# Fitting a nanobody to a helix-turn-helix protein

How do you grip a surface where greasy side chains sit among charged ones, and helices lie beside an extended stretch of chain? Every polar group that a binder buries gives up water and needs a new partner, and every hydrophobic group needs room to fit. That is the problem posed by this site on a putative helix-turn-helix protein from Microcoleaceae. The structures and binding effects described here are computed, not measured.

The target sequence: MIEEENNQEVRRTTLSRQLREKAGLTREQLAAIIGDIAVSTLARWENNGVEPSMTRQQWHNFCRAVGVNFEDLPMVLSEKVLVA

The starting nanobody: QVQLQESGGGSVQAGGSLTLSCAASGYTLEALAVGWFRQAPGKENEGVAAIHVFFGETTYADSVKGRFTISRDNAKDTVYLRMNSLKPEDTAIYYCASQALDESTGRSSLYWGQGTQVTVSS

Folding the sequences together gives this model.
């Protein structure tokens, strides 16, 4: 049986990071827009596989900043997706 | 299990065009992202293009930007790679890879096709 590799040969990024970068925002900028959140918290979402957890107001601010309606967000933002 | 089948490969002269297709068959999980990768003789596997199913966001290798376009037909679960202005350097076996998400667990798996040969002659 050949093991399927959860390998590093394909580049991957988290959905949360991709949303921020698509919006053209630094982590600092996004944290400021979300409000009452540390930049290090965003870094953990993006790099450490931590699923975002926010208040309703923070989610509202986040969604407006990244240009996605809340109901259209993926169910899991910490999942990494392949990129070219 | 997800099965991916590439098609559309072949031989073409430099400057020509080809369109590759990647069709999913068998039972399928919800795709999160689909990508095209290529391997030329003696070279490592190289990412070419990828598309996120949810956002429609696309990424490309620098070497193919402006020449290749990835797209998805939601109705047929098929992903395409339109390759224009082909160069001899594009000669490779092209593989489709699909990242499927199991929404009940939040985990994903990466599935590969068997590859299709693209040969570009000068």
């Amino acid at each position: 049986m050949i093991e399927e590799e959860n390998n590093q040969e394909v580049r991957r990024t988290t959905l949360s990071r991709q949303l921020r970068e698509k919006a053209g925002l630094t982590r600092e900028q996004l944290a400021a827009i979300i409000g009452d959140i540390a930049v290090s918290t965003l870094a953990r979402w993006e790099n450490n596989g931590v699923e975002p957890s926010m208040t309703r107001q923070q989610w509202h601010n986040f969604c407006r900043a990244v240009g996605v309606n809340f109901e259209d967000l993926p169910m899991v933002l910490s999942e990494k997706v392949l990129v070219a | 299990q997800v099965q991916l089948q590439e098609s559309g490969g072949g031989s073409v002269q430099a400057g020509g065009s080809l369109t590759l297709s990647c069709a999913a068959s068998g039972y399928t999980l919800e795709a999160l992202a689909v990508g095209w990768f290529r391997q030329a003789p003696g070279k490592e596997n190289e990412g070419v293009a990828a598309i996120h199913v949810f956002f429609g966001e696309t990424t490309y290798a620098d070497s193919v930007k402006g020449r290749f376009t990835i797209s998805r037909d939601n109705a047929k679960d098929t992903v395409y790679l339109r390759m224009n202005s082909l160069k001899p350097e594009d000669t490779a076996i092209y593989y489709c890879a699909s990242q499927a998400l199991d929404e009940s667990t939040g985990r994903s798996s990466l599935y590969w096709g068997q590859g299709t040969q693209v040969t570009v002659s000068s």

Residues are numbered sequentially along each chain, with no antibody numbering scheme. Each variant is built on the baseline, the best design so far, and compared with it. At the outset, the model cannot place the nanobody on the target with confidence.

1. L101K makes the nanobody more likely to bind, by the model. Where the leucine version has no reliable placement, Lys101 in CDR3 forms a salt bridge with the target's Glu79. Pairing opposite charges may help fix the binder's orientation. This variant becomes the baseline.

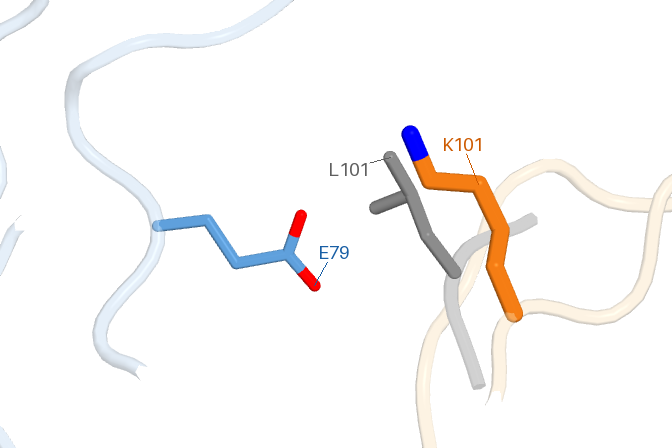
L101K beside the target's Glu79, with the old side chain in gray, the new one in orange and target residues in blue. Each close-up shows one of several predicted models, with close polar atoms joined by dashes; the text goes by what most predictions agree on, which may be fewer bonds.

2. With E57Y, computed binding goes down sharply. Glu57 in CDR2 lies against the target's Lys22 and forms a salt bridge with it. Tyrosine cannot supply that charge, which may matter in this setting, and the model no longer settles on a complex. Glu57 stays.

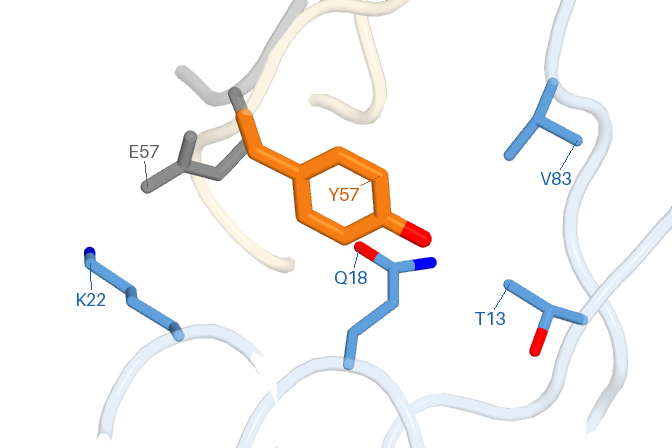
E57Y laid onto the earlier design's pose, with the target's Thr13, Gln18, Lys22 and Val83.

3. F55Y leaves computed binding about level. In CDR2, Phe55 rests on the target's helical Leu15 and Leu19, whereas Tyr55 meets Pro74. One hydrophobic contact seems to substitute for another, and the baseline is unchanged.

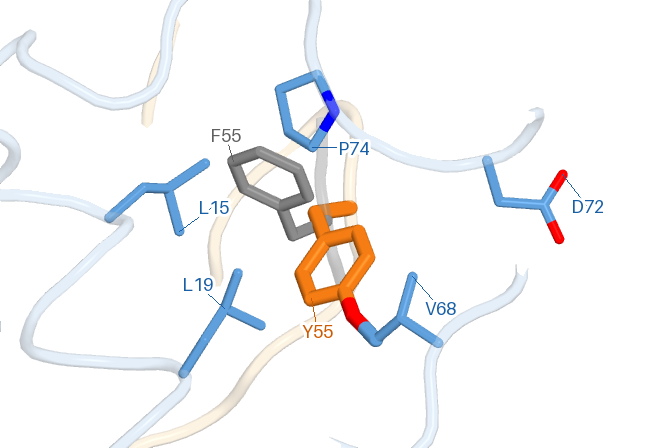
F55Y, with the old binder laid onto the new pose, near the target's Leu15, Leu19 and Pro74.

4. The predicted effect of G35F/Q99H is strongly negative. Gly35 in CDR1 grazes the target's Leu82, while Gln99 in CDR3 hydrogen-bonds to the backbone of Lys80 and Leu82 and leans on Val81 and Leu82. The variant has no dependable placement. Crowding or lost hydrogen bonds could be responsible, and both mutations are dropped.

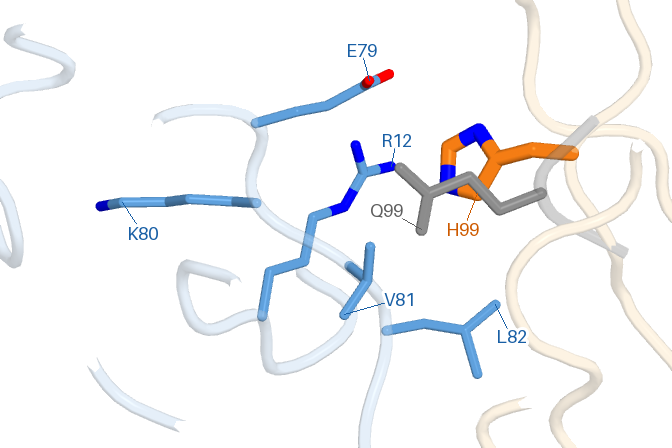
Q99H laid onto the earlier design's pose, with the target's Lys80, Val81 and Leu82.

5. F55L/E57Y is expected to help. Leu55 reaches the target's Pro74, leaving the Leu15 and Leu19 contacts that phenylalanine made. Tyr57 gives up the salt bridge but spreads across Gln18, Leu19 and Lys22. Since the same tyrosine fares badly beside Phe55, the smaller leucine may make room for it on the helix. The pair enters the baseline.

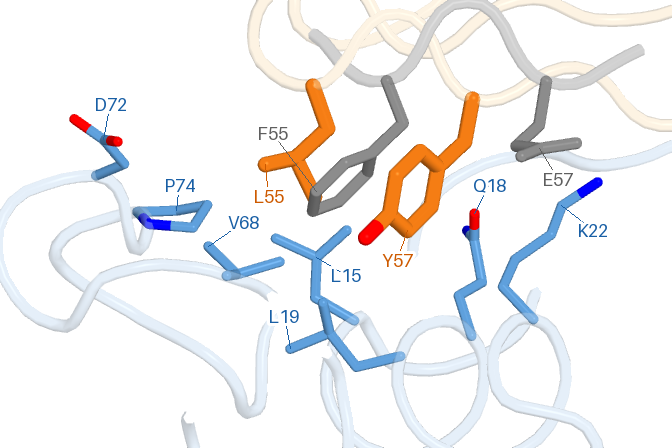
F55L/E57Y with the target's Leu15, Gln18, Leu19, Lys22 and Pro74.

6. T59W is less likely to bind, by the model. Thr59 in CDR2 touches the target's Val83 and hydrogen-bonds to the backbone of Ala84. Tryptophan covers Gln18, Lys22, Val83 and Ala84, but that bond disappears, as does the contact between the binder's Tyr57 and Gln18. The added surface apparently fails to repay those losses, so threonine stays.

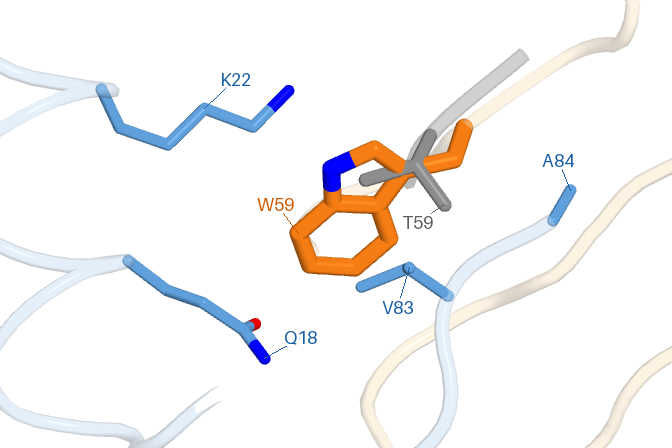
T59W with the target's Gln18, Lys22, Val83 and Ala84.

7. L32V/A50T/T58D/S98R is expected to hurt a great deal. In CDR1, position 32 shifts from the target's Glu79 to Val81. In CDR2, Thr50 extends alanine's Val83 contact to Leu82 and Ala84, while Asp58 loses threonine's backbone hydrogen bond with Lys22. Arg98 in CDR3 finds no lasting partner, and the binder's Thr59 slips off Val83. No single mutation can be blamed, and none is kept.

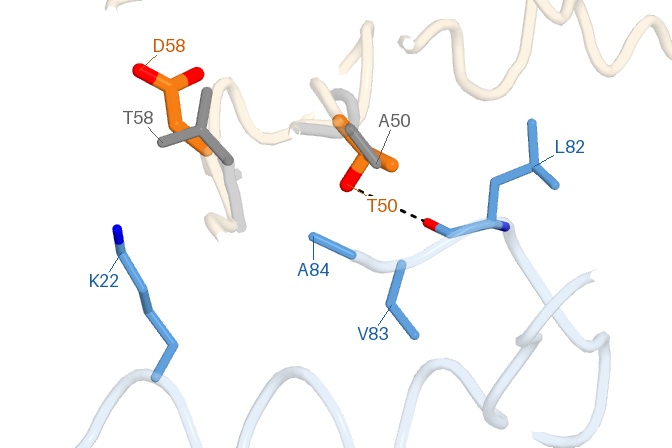
A50T/T58D with the target's Lys22, Leu82, Val83 and Ala84.

8. Computed binding falls steeply with T59A. Alanine loses the target's Val83 and the hydrogen bond to Ala84, which it now only brushes. With both a larger and a smaller residue doing worse, threonine's combination of methyl and hydroxyl looks well matched to this spot, and it remains.

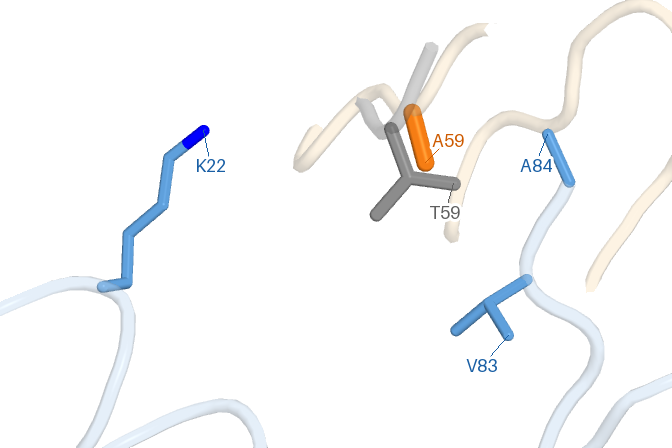
T59A with the target's Lys22, Val83 and Ala84.

9. For L32Y, the predicted effect is negative. The binder's Leu32 sits against the target's Glu79, but tyrosine hardly reaches that residue. The rigid ring probably fits less well than leucine's branched chain, and the baseline keeps Leu32.

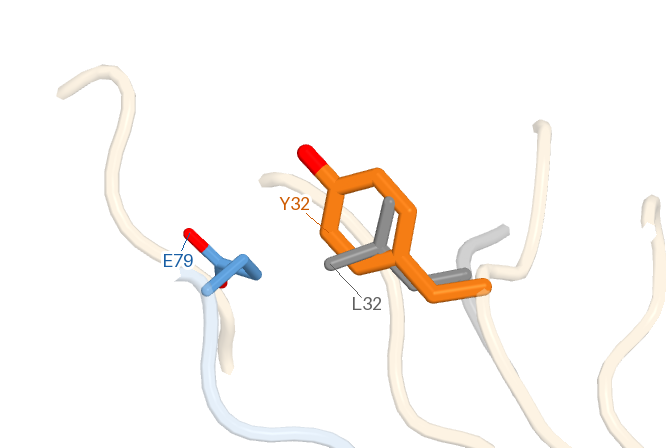
L32Y beside the target's Glu79.

10. L110W makes binding far less likely, by the model. Leu110 in CDR3 makes a hydrophobic contact with the target's Val10, and with tryptophan there the complex becomes uncertain. The indole may simply be too large for the space. Leucine is retained.

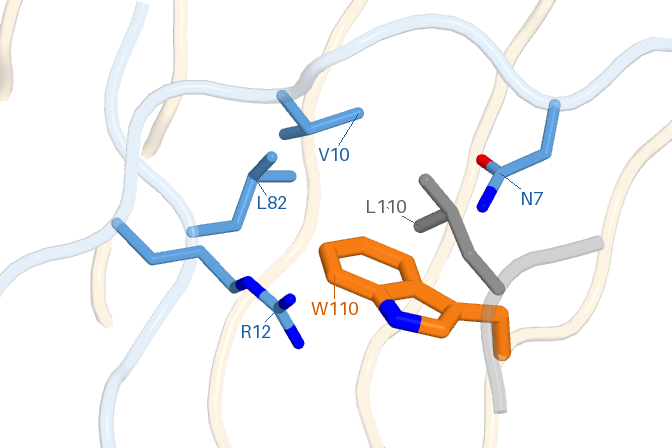
L110W with the target's Asn7, Val10, Arg12 and Leu82.

11. Computed binding goes up with H52N. His52 in CDR2 lies against the target's Leu15 and Val81, whereas the smaller asparagine hydrogen-bonds to Gln18. Nearby, the binder's Phe54 gains contact with Leu15 and its Leu55 with Leu19. The amide plausibly finds a polar partner while leaving the leucines to greasier neighbors. Asn52 joins the baseline.

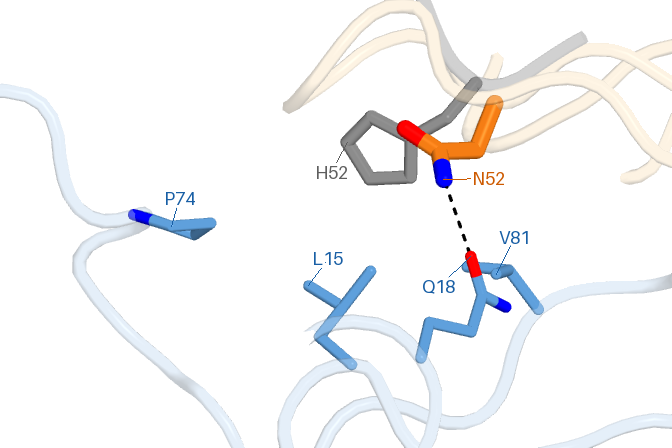
H52N with the target's Leu15, Gln18, Pro74 and Val81.

12. F54Y/S108V is expected to make little difference. Tyr54 in CDR2 keeps phenylalanine's contacts with the target's Leu15 and Pro74. Position 108 in CDR3 trades a glancing touch on Arg12 for one on Glu79. The interface is much as before, and the baseline stands.

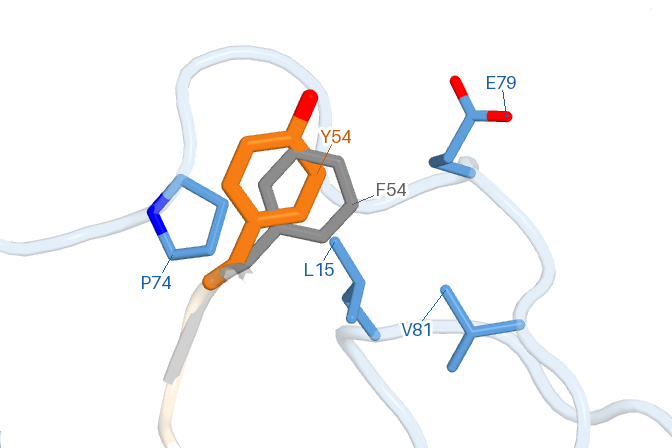
F54Y with the target's Leu15, Pro74, Glu79 and Val81.

13. The predicted effect of V34I/F54L/Y57R/T58N is roughly neutral. Ile34 in CDR1, like valine, just skims the target's Leu82. Leu54 holds Leu15 but loses Pro74, and Asn58 gives up the backbone hydrogen bond with Lys22. Arg57 leaves Leu19 and stays against Lys22, while hydrogen-bonding to Gln18 and forming a salt bridge with Glu21. Gains and losses may cancel, and the set is not adopted.

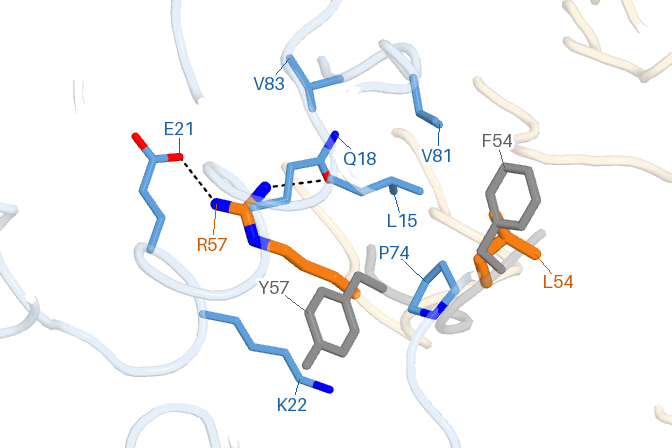
Y57R/F54L with the target's Leu15, Gln18, Glu21, Lys22 and Pro74.

14. G35F on its own sends computed binding far down. The binder's Gly35 lies at the edge of contact with the target's Leu82, and a phenyl ring there leaves no convincing complex. It could obstruct the target's strand or disturb the nanobody itself. Either way, this mutation might be enough to explain variant 4, and glycine stays.

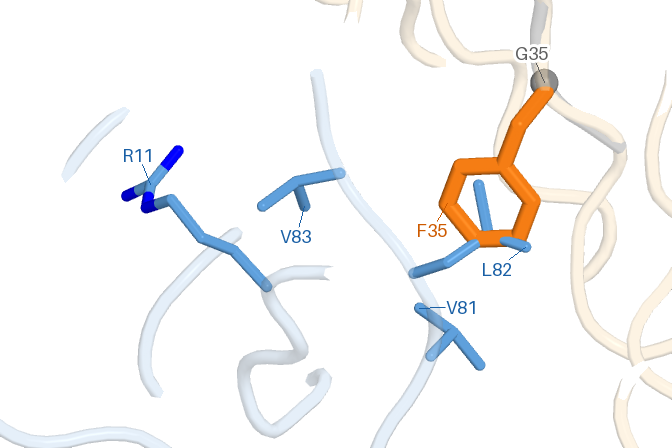
G35F laid onto the earlier design's pose, with the target's Arg11, Val81, Leu82 and Val83.

15. A50Y/F54I is expected to hurt badly. In the baseline, Ala50 nestles against the target's Leu82 and Val83, and Phe54 against Leu15 and Pro74. The variant cannot be placed reliably. Position 54 accepts other side chains in variants 12 and 13, so crowding by Tyr50 is a reasonable but unproven suspect. Both mutations are discarded.

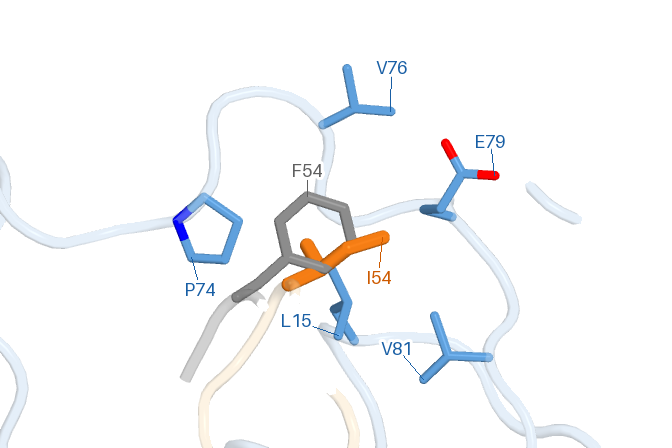
F54I laid onto the earlier design's pose, with the target's Leu15, Pro74 and Val81.

16. G35W/Q99L is much less likely to bind, by the model, which finds no clear arrangement for the pair of proteins. Tryptophan adds great bulk near the target's Leu82, and leucine lacks the amide with which Gln99 bonds to the backbone of Lys80 and Leu82. Either could account for the result, and neither is kept.

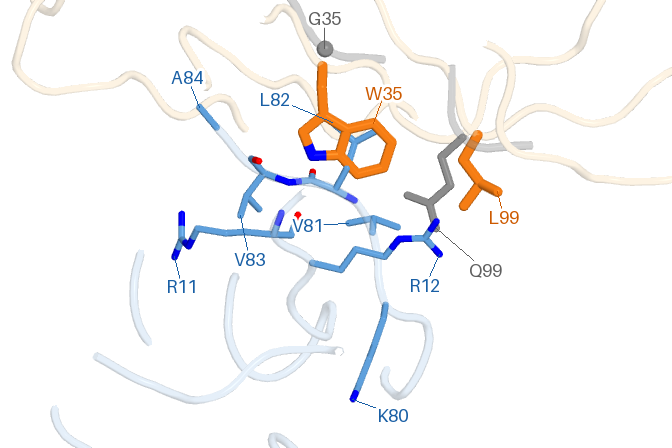
G35W/Q99L laid onto the earlier design's pose, with the target's Lys80, Val81, Leu82 and Val83.

17. Q99W has a large negative predicted effect. Even with the binder's Gly35 intact, the complex loses its defined placement. Glutamine's slim amide can both donate and accept hydrogen bonds along the target's Lys80 and Leu82 backbone, which a bulky indole is unlikely to reproduce. Gln99 remains.

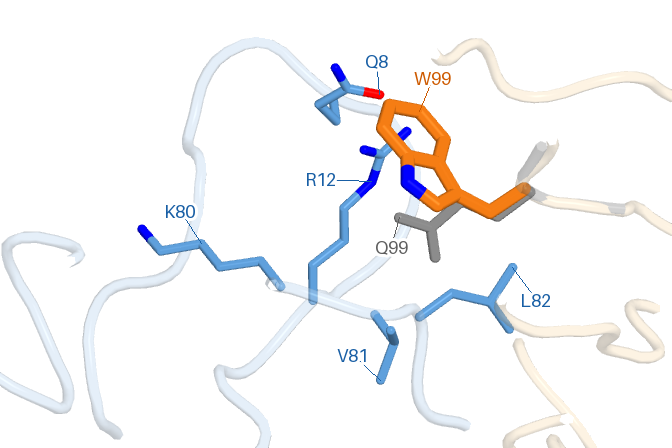
Q99W laid onto the earlier design's pose, with the target's Arg12, Lys80, Val81 and Leu82.

18. With G35S/S108L, computed binding drops a long way. Ser35 makes fuller contact with the target's Leu82, and position 108 moves from grazing Arg12 to grazing Glu79. The binder's Leu32 and Ala33 gain Val81 and its Leu110 gains Leu82, but Ala50 leaves Leu82 and the Lys101 salt bridge breaks. Even a serine may shift the strand unfavorably, though its effect is not isolated. The baseline is unchanged.

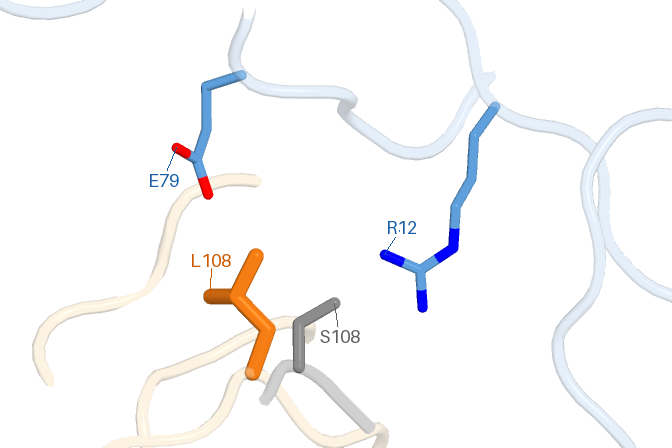
S108L with the target's Arg12 and Glu79.

19. A31L/A33S/E103S/S108T is expected to help. In CDR1, Ser33 keeps alanine's contact with the target's Leu82, adds Val81 and hydrogen-bonds to the Leu82 backbone. Positions 31 and 103 have no persistent target contact before or after, and Thr108 only brushes Glu79. The binder's Phe54 gains Glu79 and its Leu110 gains Leu82, while Gln99 leaves Val81. The new hydrogen bond is an appealing explanation, but the credit belongs to the set, which is carried forward.

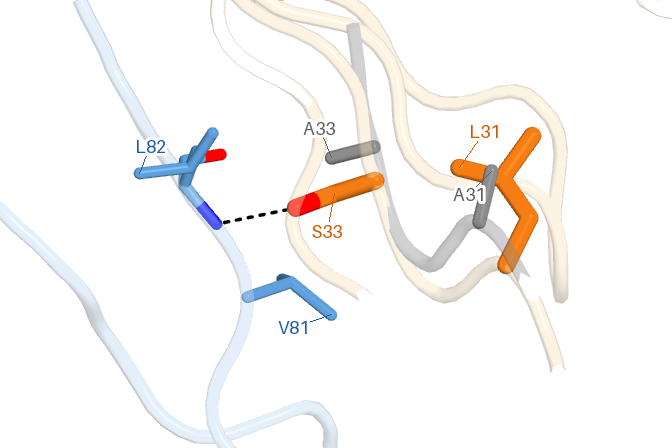
A33S/A31L with the target's Val81 and Leu82.

That last variant is the best overall. It carries A31L/A33S/H52N/F55L/E57Y/L101K/E103S/S108T and, by the model, is far more likely to bind than the start, with a confidently predicted interface.

The final nanobody: QVQLQESGGGSVQAGGSLTLSCAASGYTLELLSVGWFRQAPGKENEGVAAINVFLGYTTYADSVKGRFTISRDNAKDTVYLRMNSLKPEDTAIYYCASQAKDSSTGRTSLYWGQGTQVTVSS

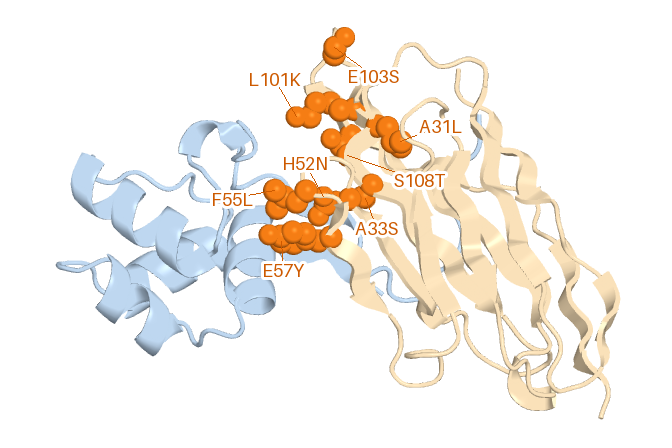
The final complex, with the target in pale blue, the binder in pale orange and side chains that differ from the start as orange spheres.

So what does this target want? The predictions favor compact polar side chains along its exposed backbone from Lys80 to Ala84: Gln99 and Thr59, and probably Ser33. Lys101 supplies a positive charge for the target's Glu79, with the binder's Leu32 alongside. Small residues, Gly35 and Ala50, appear to leave room for the target's Leu82 and Val83.

Around the target's helix, the predictions favor an amide at binder position 52 for Gln18, hydrophobic residues at 54 and 55 for Leu15, Leu19 and Pro74, and Tyr57 across Gln18, Leu19 and Lys22, provided it comes with Leu55. On the other side of the site, the binder's Leu110 and framework residues Phe37 and Trp112 cover the target's Val10.

The main thing to avoid is added bulk where the fit is already close. Large aromatics at binder positions 32, 35, 59, 99 and 110 each lower computed binding, and one at 50 is suspect. Extra contact is a poor trade, in these predictions, when it costs a well-placed hydrogen bond to the target's backbone near the end of the chain.